# Interface edits in an antibody Fv designed against an acyl carrier protein

Target, an acyl carrier protein from Comamonadaceae: MNSDLINLFAETFGISEDKLLPEATLESLGLDSLAVIEFLFQIEDKFGIQIPDQANPPRTLGEMVQLIEPLLPAAGKPAP

Starting Fv: VH: EVQLVQSGAEVKKPGASVKVSCKASGGFSEKVTIHWVRQAPGQGLEWIGYIDPDDGGTTYRRKFQGRVTMTADTSTSTVYMELSSLRSEDTAVYYCARARAVFPRLRYWGQGTLVTVSS VL: DVQVTQSPSSLSASVGDRVTITCRSSQSLLDSKGKNLLSWYLHKPGKAPQLLIYEASNRFVGVPDRFSGSGSGTDFTLTISSLQPEDFATYYCQQGLSSSLTFGQGTKVEIK

Modelled complex:
């Protein structure tokens, strides 16, 4: 998973990185749907992107990262 | 890609009304507000109000209450601002801008619409 | 009614100068989540305003790192560490604590 996104997520919500597994549900991490939506919109402004409207919002951390990662500047490139 | 495209310049007489449109070329996104901000010649930016396109809810600056009406047409992804009882002081460039509803910052802006009120 | 007031109203500067602009709010702009709800914009004639800084100190993407925001509560500062030719513009602060947004009166940065 993209480490920059995971670090930002951990810092934003104060969650230990050892709990941040791709299969972890966002609910199990203590996040309600409003908190998830607000985080997605913070990502828009931090990276200058537009997240498309979701028919099915992400349920797990891995799904959320998969939604965001292709939209990031230099998407698909490994970090140096 | 978000782009806000506004209607063209208008020339009005005092006492008339003007209706300016703002189209979101990729459609409205969920959880947004569309704001209107104007700048009169030699003046700063002045916030007029906003509309939530999803439910039509509006908030207007008190100075404009009674003269401004904002509406949204979700089928065309277009917001309208109508200003009535125009005065020469209403001569300005009018901008629409989009924010996520949870954030009070105006990230995307239209190109502006010049409204001139002259006798 | 939350009012914000900028200082100075205008200034003259040369390329390479350090420029500071202050914004003072009639009320604290700190929200319940510890965020200072103040934004800074750049505006050039004939163009739409551009977001520079949000939440007092966060640079919007693509904004050069010579721009920085600081402050908390009622007192805020925009700093341009080394003024460039493209930075001659009018700058606005904007409070977002209330549902009715308010802009400062603007600070025009002119070439000396």
């Amino acid at each position: 998973m993209n480490s920059d996104l995971i670090n930002l997520f951990a810092e934003t919500f104060g969650i230990s990185e050892d709990k941040l597994l791709p299969e972890a549900t966002l609910e199990s991490l203590g996040l309600d749907s409003l908190a998830v939506i607000e985080f997605l919109f913070q990502i828009e402004d931090k990276f200058g992107i537009q997240i498309p409207d979701q028919a099915n919002p992400p349920r797990t951390l891995g799904e959320m990262v998969q939604l965001i990662e292709p939209l990031l500047p230099a998407a698909g490139k490994p970090a140096p | 890609e978000v782009q806000l495209v506004q209607s063209g310049a208008e020339v009005k007489k005092p006492g008339a009304s003007v209706k300016v449109s703002c189209k979101a070329s990729g459609g409205f996104s969920e959880k947004v507000t569309i704001h209107w901000v104007r700048q009169a010649p030699g003046q700063g930016l002045e916030w007029i109000g906003y509309i939530d396109p999803d439910d039509g809810g509006t908030t207007y600056r008190r100075k404009f209450q009674g003269r401004v009406t904002m509406t949204a047409d979700t089928s065309t992804s277009t917001v309208y601002m109508e200003l009535s009882s125009l005065r020469s002081e209403d001569t300005a460039v009018y901008y629409c801008a989009r924010a996520r509803a949870v954030f009070p910052r105006l990230r995307y802006w239209g190109q502006g619409t010049l409204v001139t009120v002259s006798s | 009614d939350v009012q914000v007031t900028q200082s100075p109203s205008s200034l003259s500067a040369s390329v390479g100068d350090r420029v500071t602009i202050t914004c003072r709010s009639s009320q604290s702009l700190l929200d319940s989540k510890g965020k200072n709800l103040l934004s800074w914009y750049l505006h050039k004639p004939g163009k739409a305003p551009q977001l520079l800084i949000y939440e007092a100190s966060n640079r919007f993407v693509g904004v050069p790192d010579r721009f920085s925001g600081s402050g908390s509560g009622t007192d805020f500062t925009l700093t341009i560490s080394s003024l460039q030719p493209e930075d001659f513009a009018t700058y606005y602060c904007q409070q977002g604590l209330s549902s009715s947004l308010t802009f400062g009166q603007g600070t025009k940065v002119e070439i000396k």

The site comprised a helical stretch of the target, including I37, E38, F41, Q42, E44 and D45, and the adjoining loop through Q54. Heavy CDR-H3 lay along the helix, CDR-H1 reached F41 and the loop, and the light chain met E38, D45, F47 and G48.

Binder residues are marked heavy or light, and residues without a chain label belong to the target. Numbering is sequential along each chain and follows no antibody scheme. All structures and binding outcomes were computed by structure prediction, and none was measured. Each step made one edit to the parent, the best design up to that point.

## CDR-H1 and CDR-L2 on either side of the site

Step 1 made heavy E30->W in CDR-H1. The glutamate had rested against D53 and formed a backbone hydrogen bond with it, placing like charges close together. The variant was predicted to bind more avidly than the parent and was carried forward. Tryptophan kept the backbone bond and packed against I37, F41, D53 and Q54, while heavy S29 gained a hydrogen bond to D53. Relief of charge repulsion and broader coverage of nonpolar surface probably both contributed.

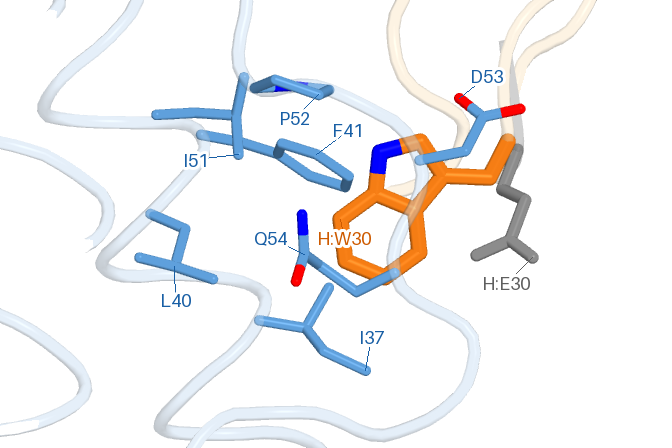
Heavy E30->W beside target I37, F41, D53 and Q54, with the old side chain in gray, the new one in orange and target residues in blue. Here and below, any dashes link polar atoms that lie close in one sampled model; the text goes by what most predictions agree on, which may be fewer bonds.

Step 2 made light F60->Y in CDR-L2, where phenylalanine had leaned on D45. The edit was affinity-neutral in the model, and the parent was retained. Tyrosine met D45 in the same way, suggesting that its hydroxyl added little. Heavy R107 gained packing and a salt bridge with E44, without evident benefit.

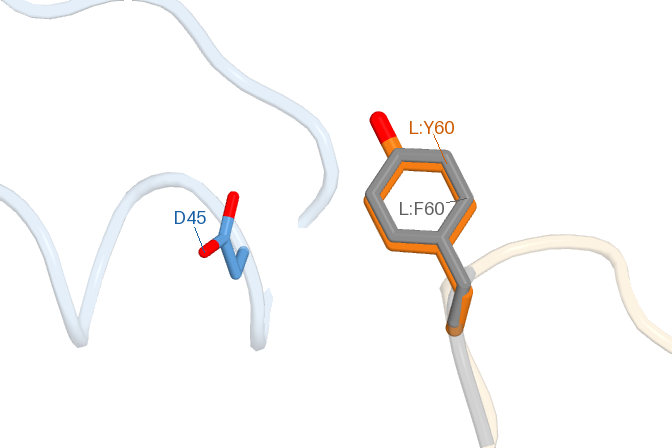
Light F60->Y beside target D45.

## CDR-H3 along the acidic helix

Step 3 made heavy R100->L in CDR-H3. The arginine had lain against F41 and formed a salt bridge with E44. The edit left the predicted hold on the target far looser than the parent's and was dropped. The variant could not be placed reliably, so its contacts were unknown. Leucine offers nonpolar surface but lacks the reach and charge to pair with E44, a plausible cause of the loss.

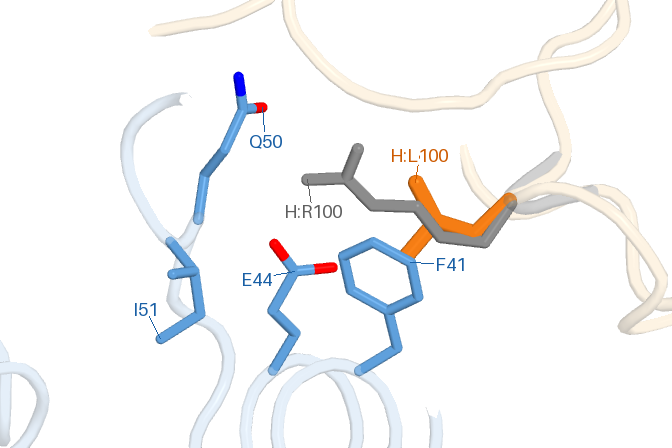
Heavy R100->L laid onto the parent's pose, with target F41, E44, Q50 and I51.

Step 4 made heavy R105->K, replacing a CDR-H3 arginine that formed a salt bridge with D45. This made computed binding weaker, and arginine stayed. Lysine still bridged to D45 and also packed against it, so the contacts did not explain the decline. Arginine's flat guanidinium group may offer better hydrogen-bond geometry to a carboxylate.

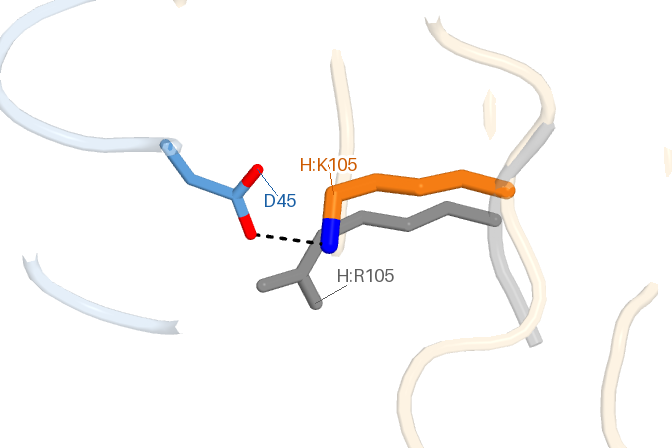
Heavy R105->K beside target D45.

## CDR-H1 between helix and loop

Step 5 made heavy W30->H, replacing the indole that touched I37, F41, D53 and Q54. The variant was expected to bind less avidly than the parent and was set aside. Histidine kept only the packing and backbone bond with D53, and heavy S29 lost its bond to that residue. The smaller, more polar ring apparently could not span helix and loop.

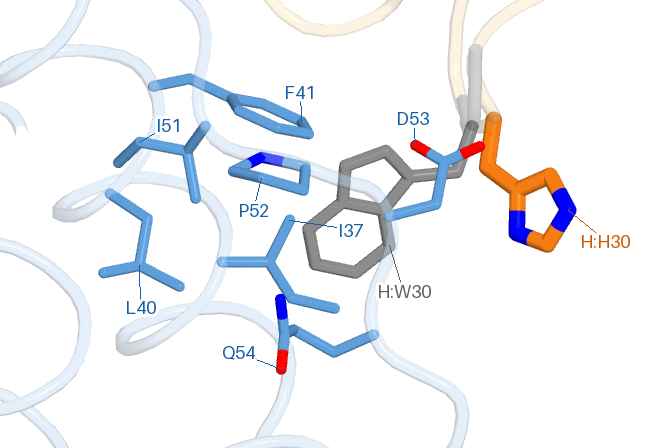
Heavy W30->H among target I37, F41, D53 and Q54.

Step 6 made heavy W30->Y, exchanging the same helix-to-loop tryptophan for another aromatic residue. The edit was modelled as affinity-reducing and was not kept. Tyrosine reached I37 and preserved the backbone bond, but no longer packed against F41, D53 or Q54. The bond from heavy S29 to D53 also disappeared. An aromatic ring alone seemed insufficient without the breadth of the indole.

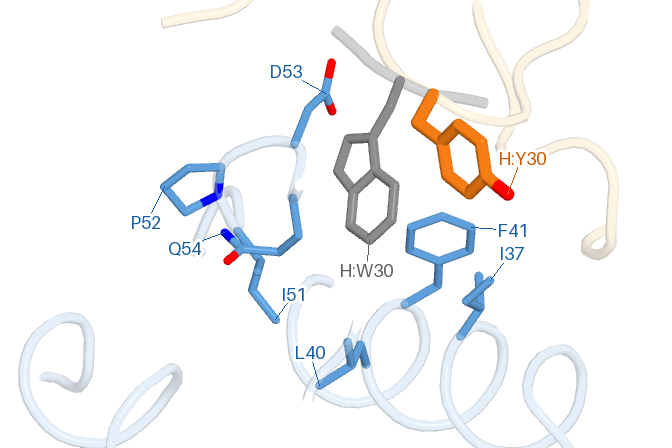
Heavy W30->Y among target I37, F41, D53 and Q54.

## CDR-L2 and CDR-H3 around target E44, D45 and Q50

Step 7 made light F60->L, replacing the ring that rested on D45. The edit left the predicted hold tighter, and the variant became the parent. Leucine still packed against D45, while heavy R107 lost its hydrogen bonds to the backbone of E44 and I49. These contacts did not account for the gain, although a smaller, nonaromatic side chain may have been easier to accommodate.

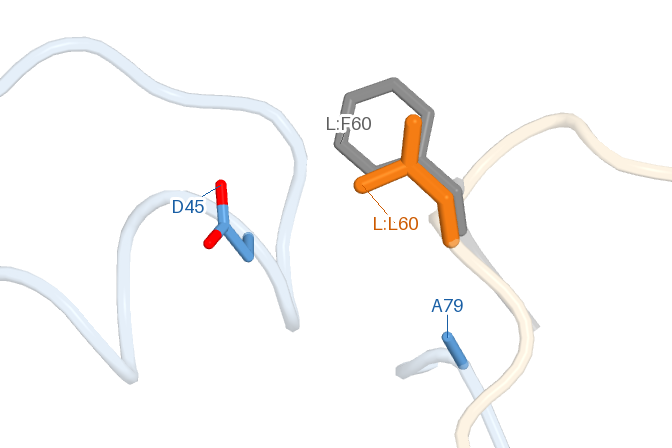
Light F60->L with target D45 and A79.

Step 8 made heavy Y108->H in CDR-H3, where tyrosine had only grazed Q50. This made no appreciable difference to computed binding, and the parent stood. Histidine had no persistent target contact. Q50 lost its packing with heavy V2 and its hydrogen bond with heavy R98, while light V61 gained contact with A79. The position appeared peripheral enough to tolerate these shifts.

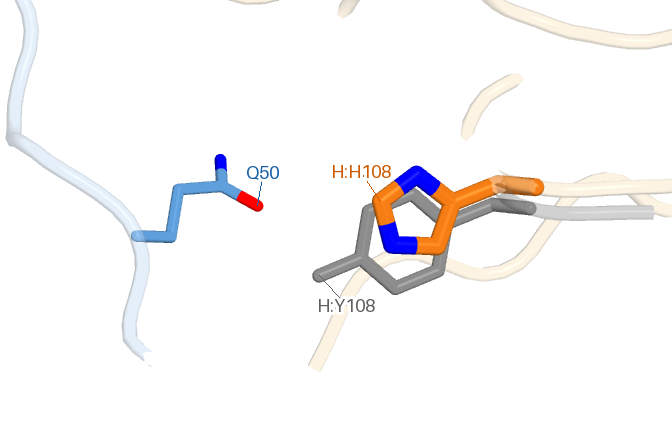
Heavy Y108->H beside target Q50.

Step 9 made heavy R100->N, at the arginine that engaged F41 and E44. The variant was predicted to bind far less avidly than the parent and was discarded. No dependable arrangement of the complex emerged. Short, neutral asparagine probably could replace neither the packing along F41 nor the charge pairing with E44.

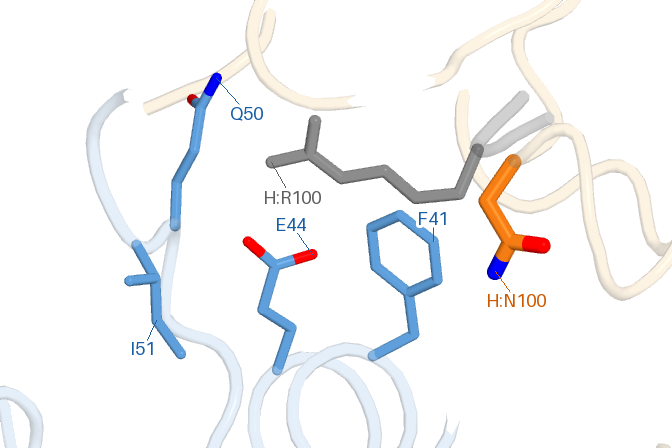
Heavy R100->N with target F41, E44, Q50 and I51.

Step 10 made light L60->A, shortening the leucine that touched D45. The edit was computed to be roughly affinity-neutral, so leucine remained. Alanine made no lasting target contact, and heavy V2 lost its packing with Q50. Together with the phenylalanine and tyrosine results, this suggested that avoiding a bulky ring here mattered more than touching D45.

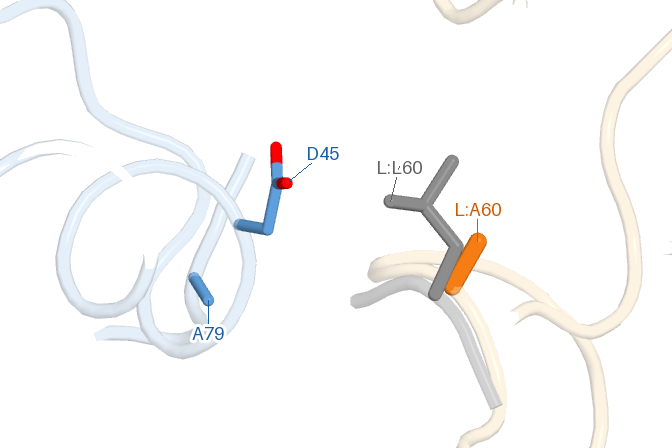
Light L60->A with target D45 and A79.

## Heavy-chain loops around target F41

Step 11 made heavy K31->M in CDR-H1. In the parent, the lysine lay against I37 and F41. The edit tightened the modelled hold on the target and was carried forward. Methionine touched the same residues, so the gain probably reflected better-matched chemistry: it offered a similarly long, flexible side chain without bringing a charge onto a hydrophobic patch.

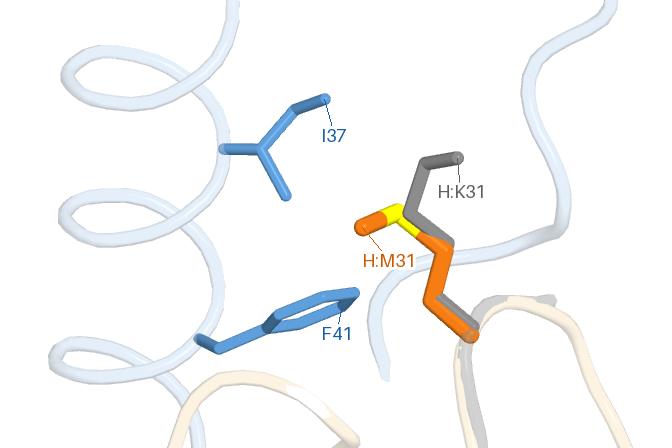
Heavy K31->M beside target I37 and F41.

Step 12 made heavy W30->F. In this parent, tryptophan packed against F41, P52, D53 and Q54, donated a hydrogen bond to the I51 backbone and kept its backbone bond with D53. The edit made predicted binding weaker and was not adopted. Phenylalanine contacted I37, F41 and D53 and preserved the D53 bond, but missed P52 and Q54 and had no ring NH to offer I51. Heavy S29, heavy M31 and heavy R98 also lost contacts with D53, I37 and Q50, respectively. Both the size and the hydrogen-bond donor of the indole may have mattered.

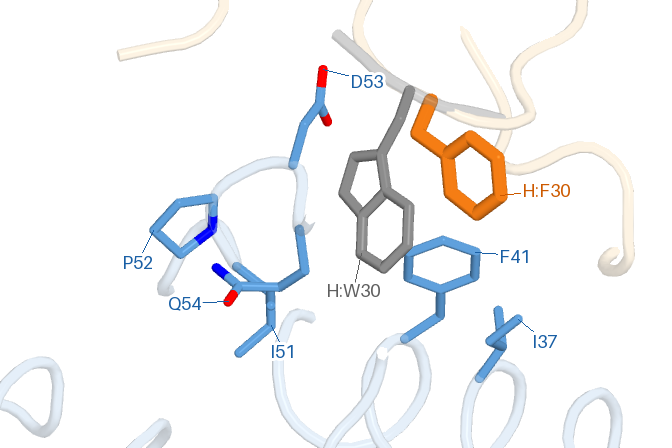
Heavy W30->F among target I37, F41, I51, P52, D53 and Q54.

Step 13 repeated heavy R100->N in the current parent, whose arginine hydrogen-bonded to Q50 as well as engaging F41 and E44. The variant was again expected to bind far less avidly, and arginine was retained. Its placement was too uncertain to assign contacts. Heavy M31 evidently did not compensate for losing the arginine.

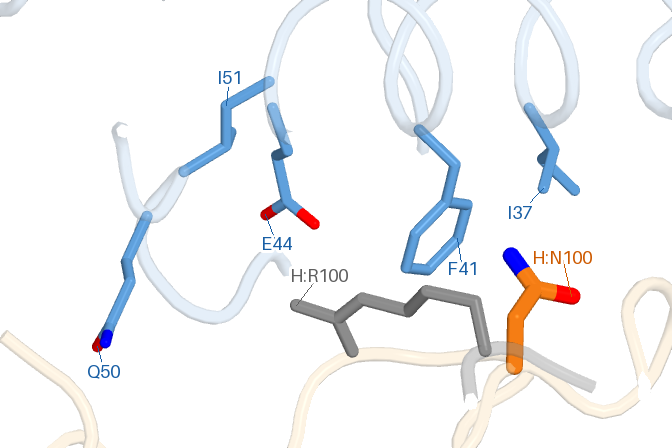
Heavy R100->N with target I37, F41, E44, Q50 and I51.

Step 14 made heavy W30->P, at the tryptophan that contacted F41 and the loop from I51 to Q54. The edit was predicted to be strongly affinity-reducing and was rejected. Proline only rested against D53, with no hydrogen bonds to the target. Heavy M31 lost contact with I37, and heavy R100 lost its bond to Q50. Proline lacks a backbone NH and restricts loop geometry, which may explain a larger penalty than those of the aromatic replacements, all of which kept the D53 backbone bond.

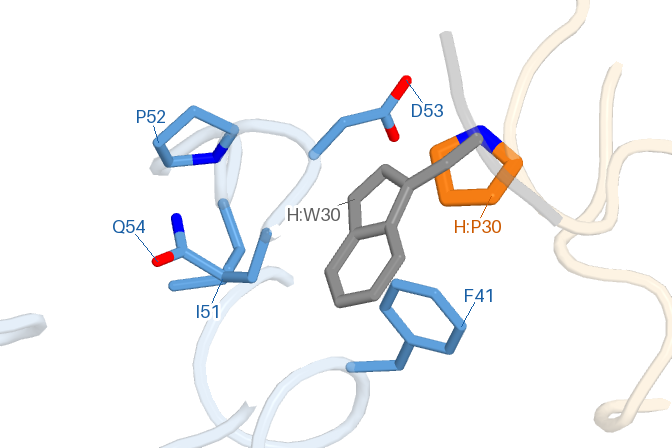
Heavy W30->P among target F41, I51, P52, D53 and Q54.

Step 15 made heavy R100->Y, at the arginine contacting F41, E44 and Q50. The edit left the computed hold far looser, and the parent was kept. The model gave no trustworthy binding geometry. Tyrosine could in principle pack against F41, but like leucine and asparagine it carries no positive charge, consistent with a need for the E44 salt bridge.

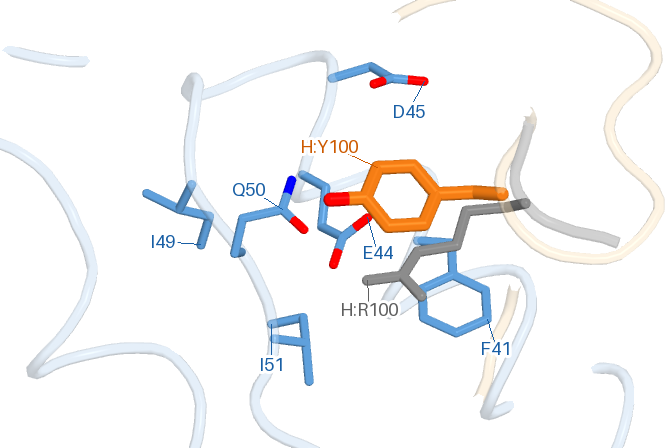
Heavy R100->Y laid onto the parent's pose, with target F41, E44, D45 and Q50.

## The whole interface

The best design of the series combined heavy E30->W, light F60->L and heavy K31->M. It was predicted to bind far better than the starting Fv, and its interface was modelled with moderate confidence.

Final Fv: VH: EVQLVQSGAEVKKPGASVKVSCKASGGFSWMVTIHWVRQAPGQGLEWIGYIDPDDGGTTYRRKFQGRVTMTADTSTSTVYMELSSLRSEDTAVYYCARARAVFPRLRYWGQGTLVTVSS VL: DVQVTQSPSSLSASVGDRVTITCRSSQSLLDSKGKNLLSWYLHKPGKAPQLLIYEASNRLVGVPDRFSGSGSGTDFTLTISSLQPEDFATYYCQQGLSSSLTFGQGTKVEIK

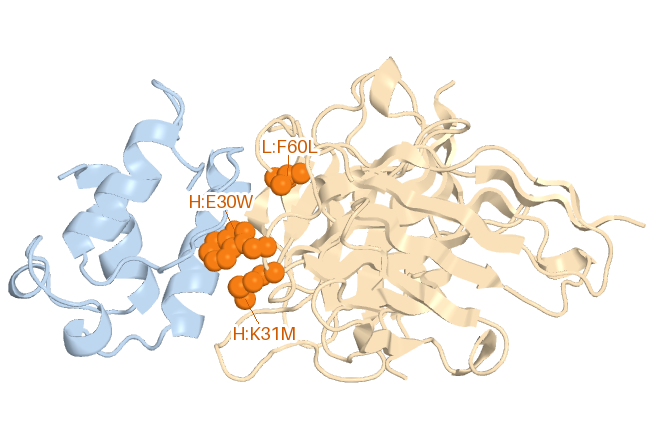
The final complex, with the target in pale blue, the binder in pale orange and side chains that differ from the start as orange spheres.

The predictions favored nonpolar coverage of target I37 and F41 alongside positive charge facing the acidic helix. Heavy position 30 did best with tryptophan, which spanned helix and loop and bonded to the loop's backbone. Heavy position 31 preferred methionine to lysine. Arginine was favored at heavy position 100, where it engaged F41, E44 and Q50, and at heavy position 105, where even lysine fell short against D45. Heavy R107 and light K33 added salt bridges to D45 and E38, and heavy F103 packed against F41 and Q42, but these positions were not varied.

Light position 60 suited a nonaromatic side chain, leucine or alanine, and heavy position 108 accepted tyrosine or histidine. The predictions disfavored an acid or a smaller ring at heavy position 30, and weighed most heavily against proline there and against every neutral replacement tried for heavy R100.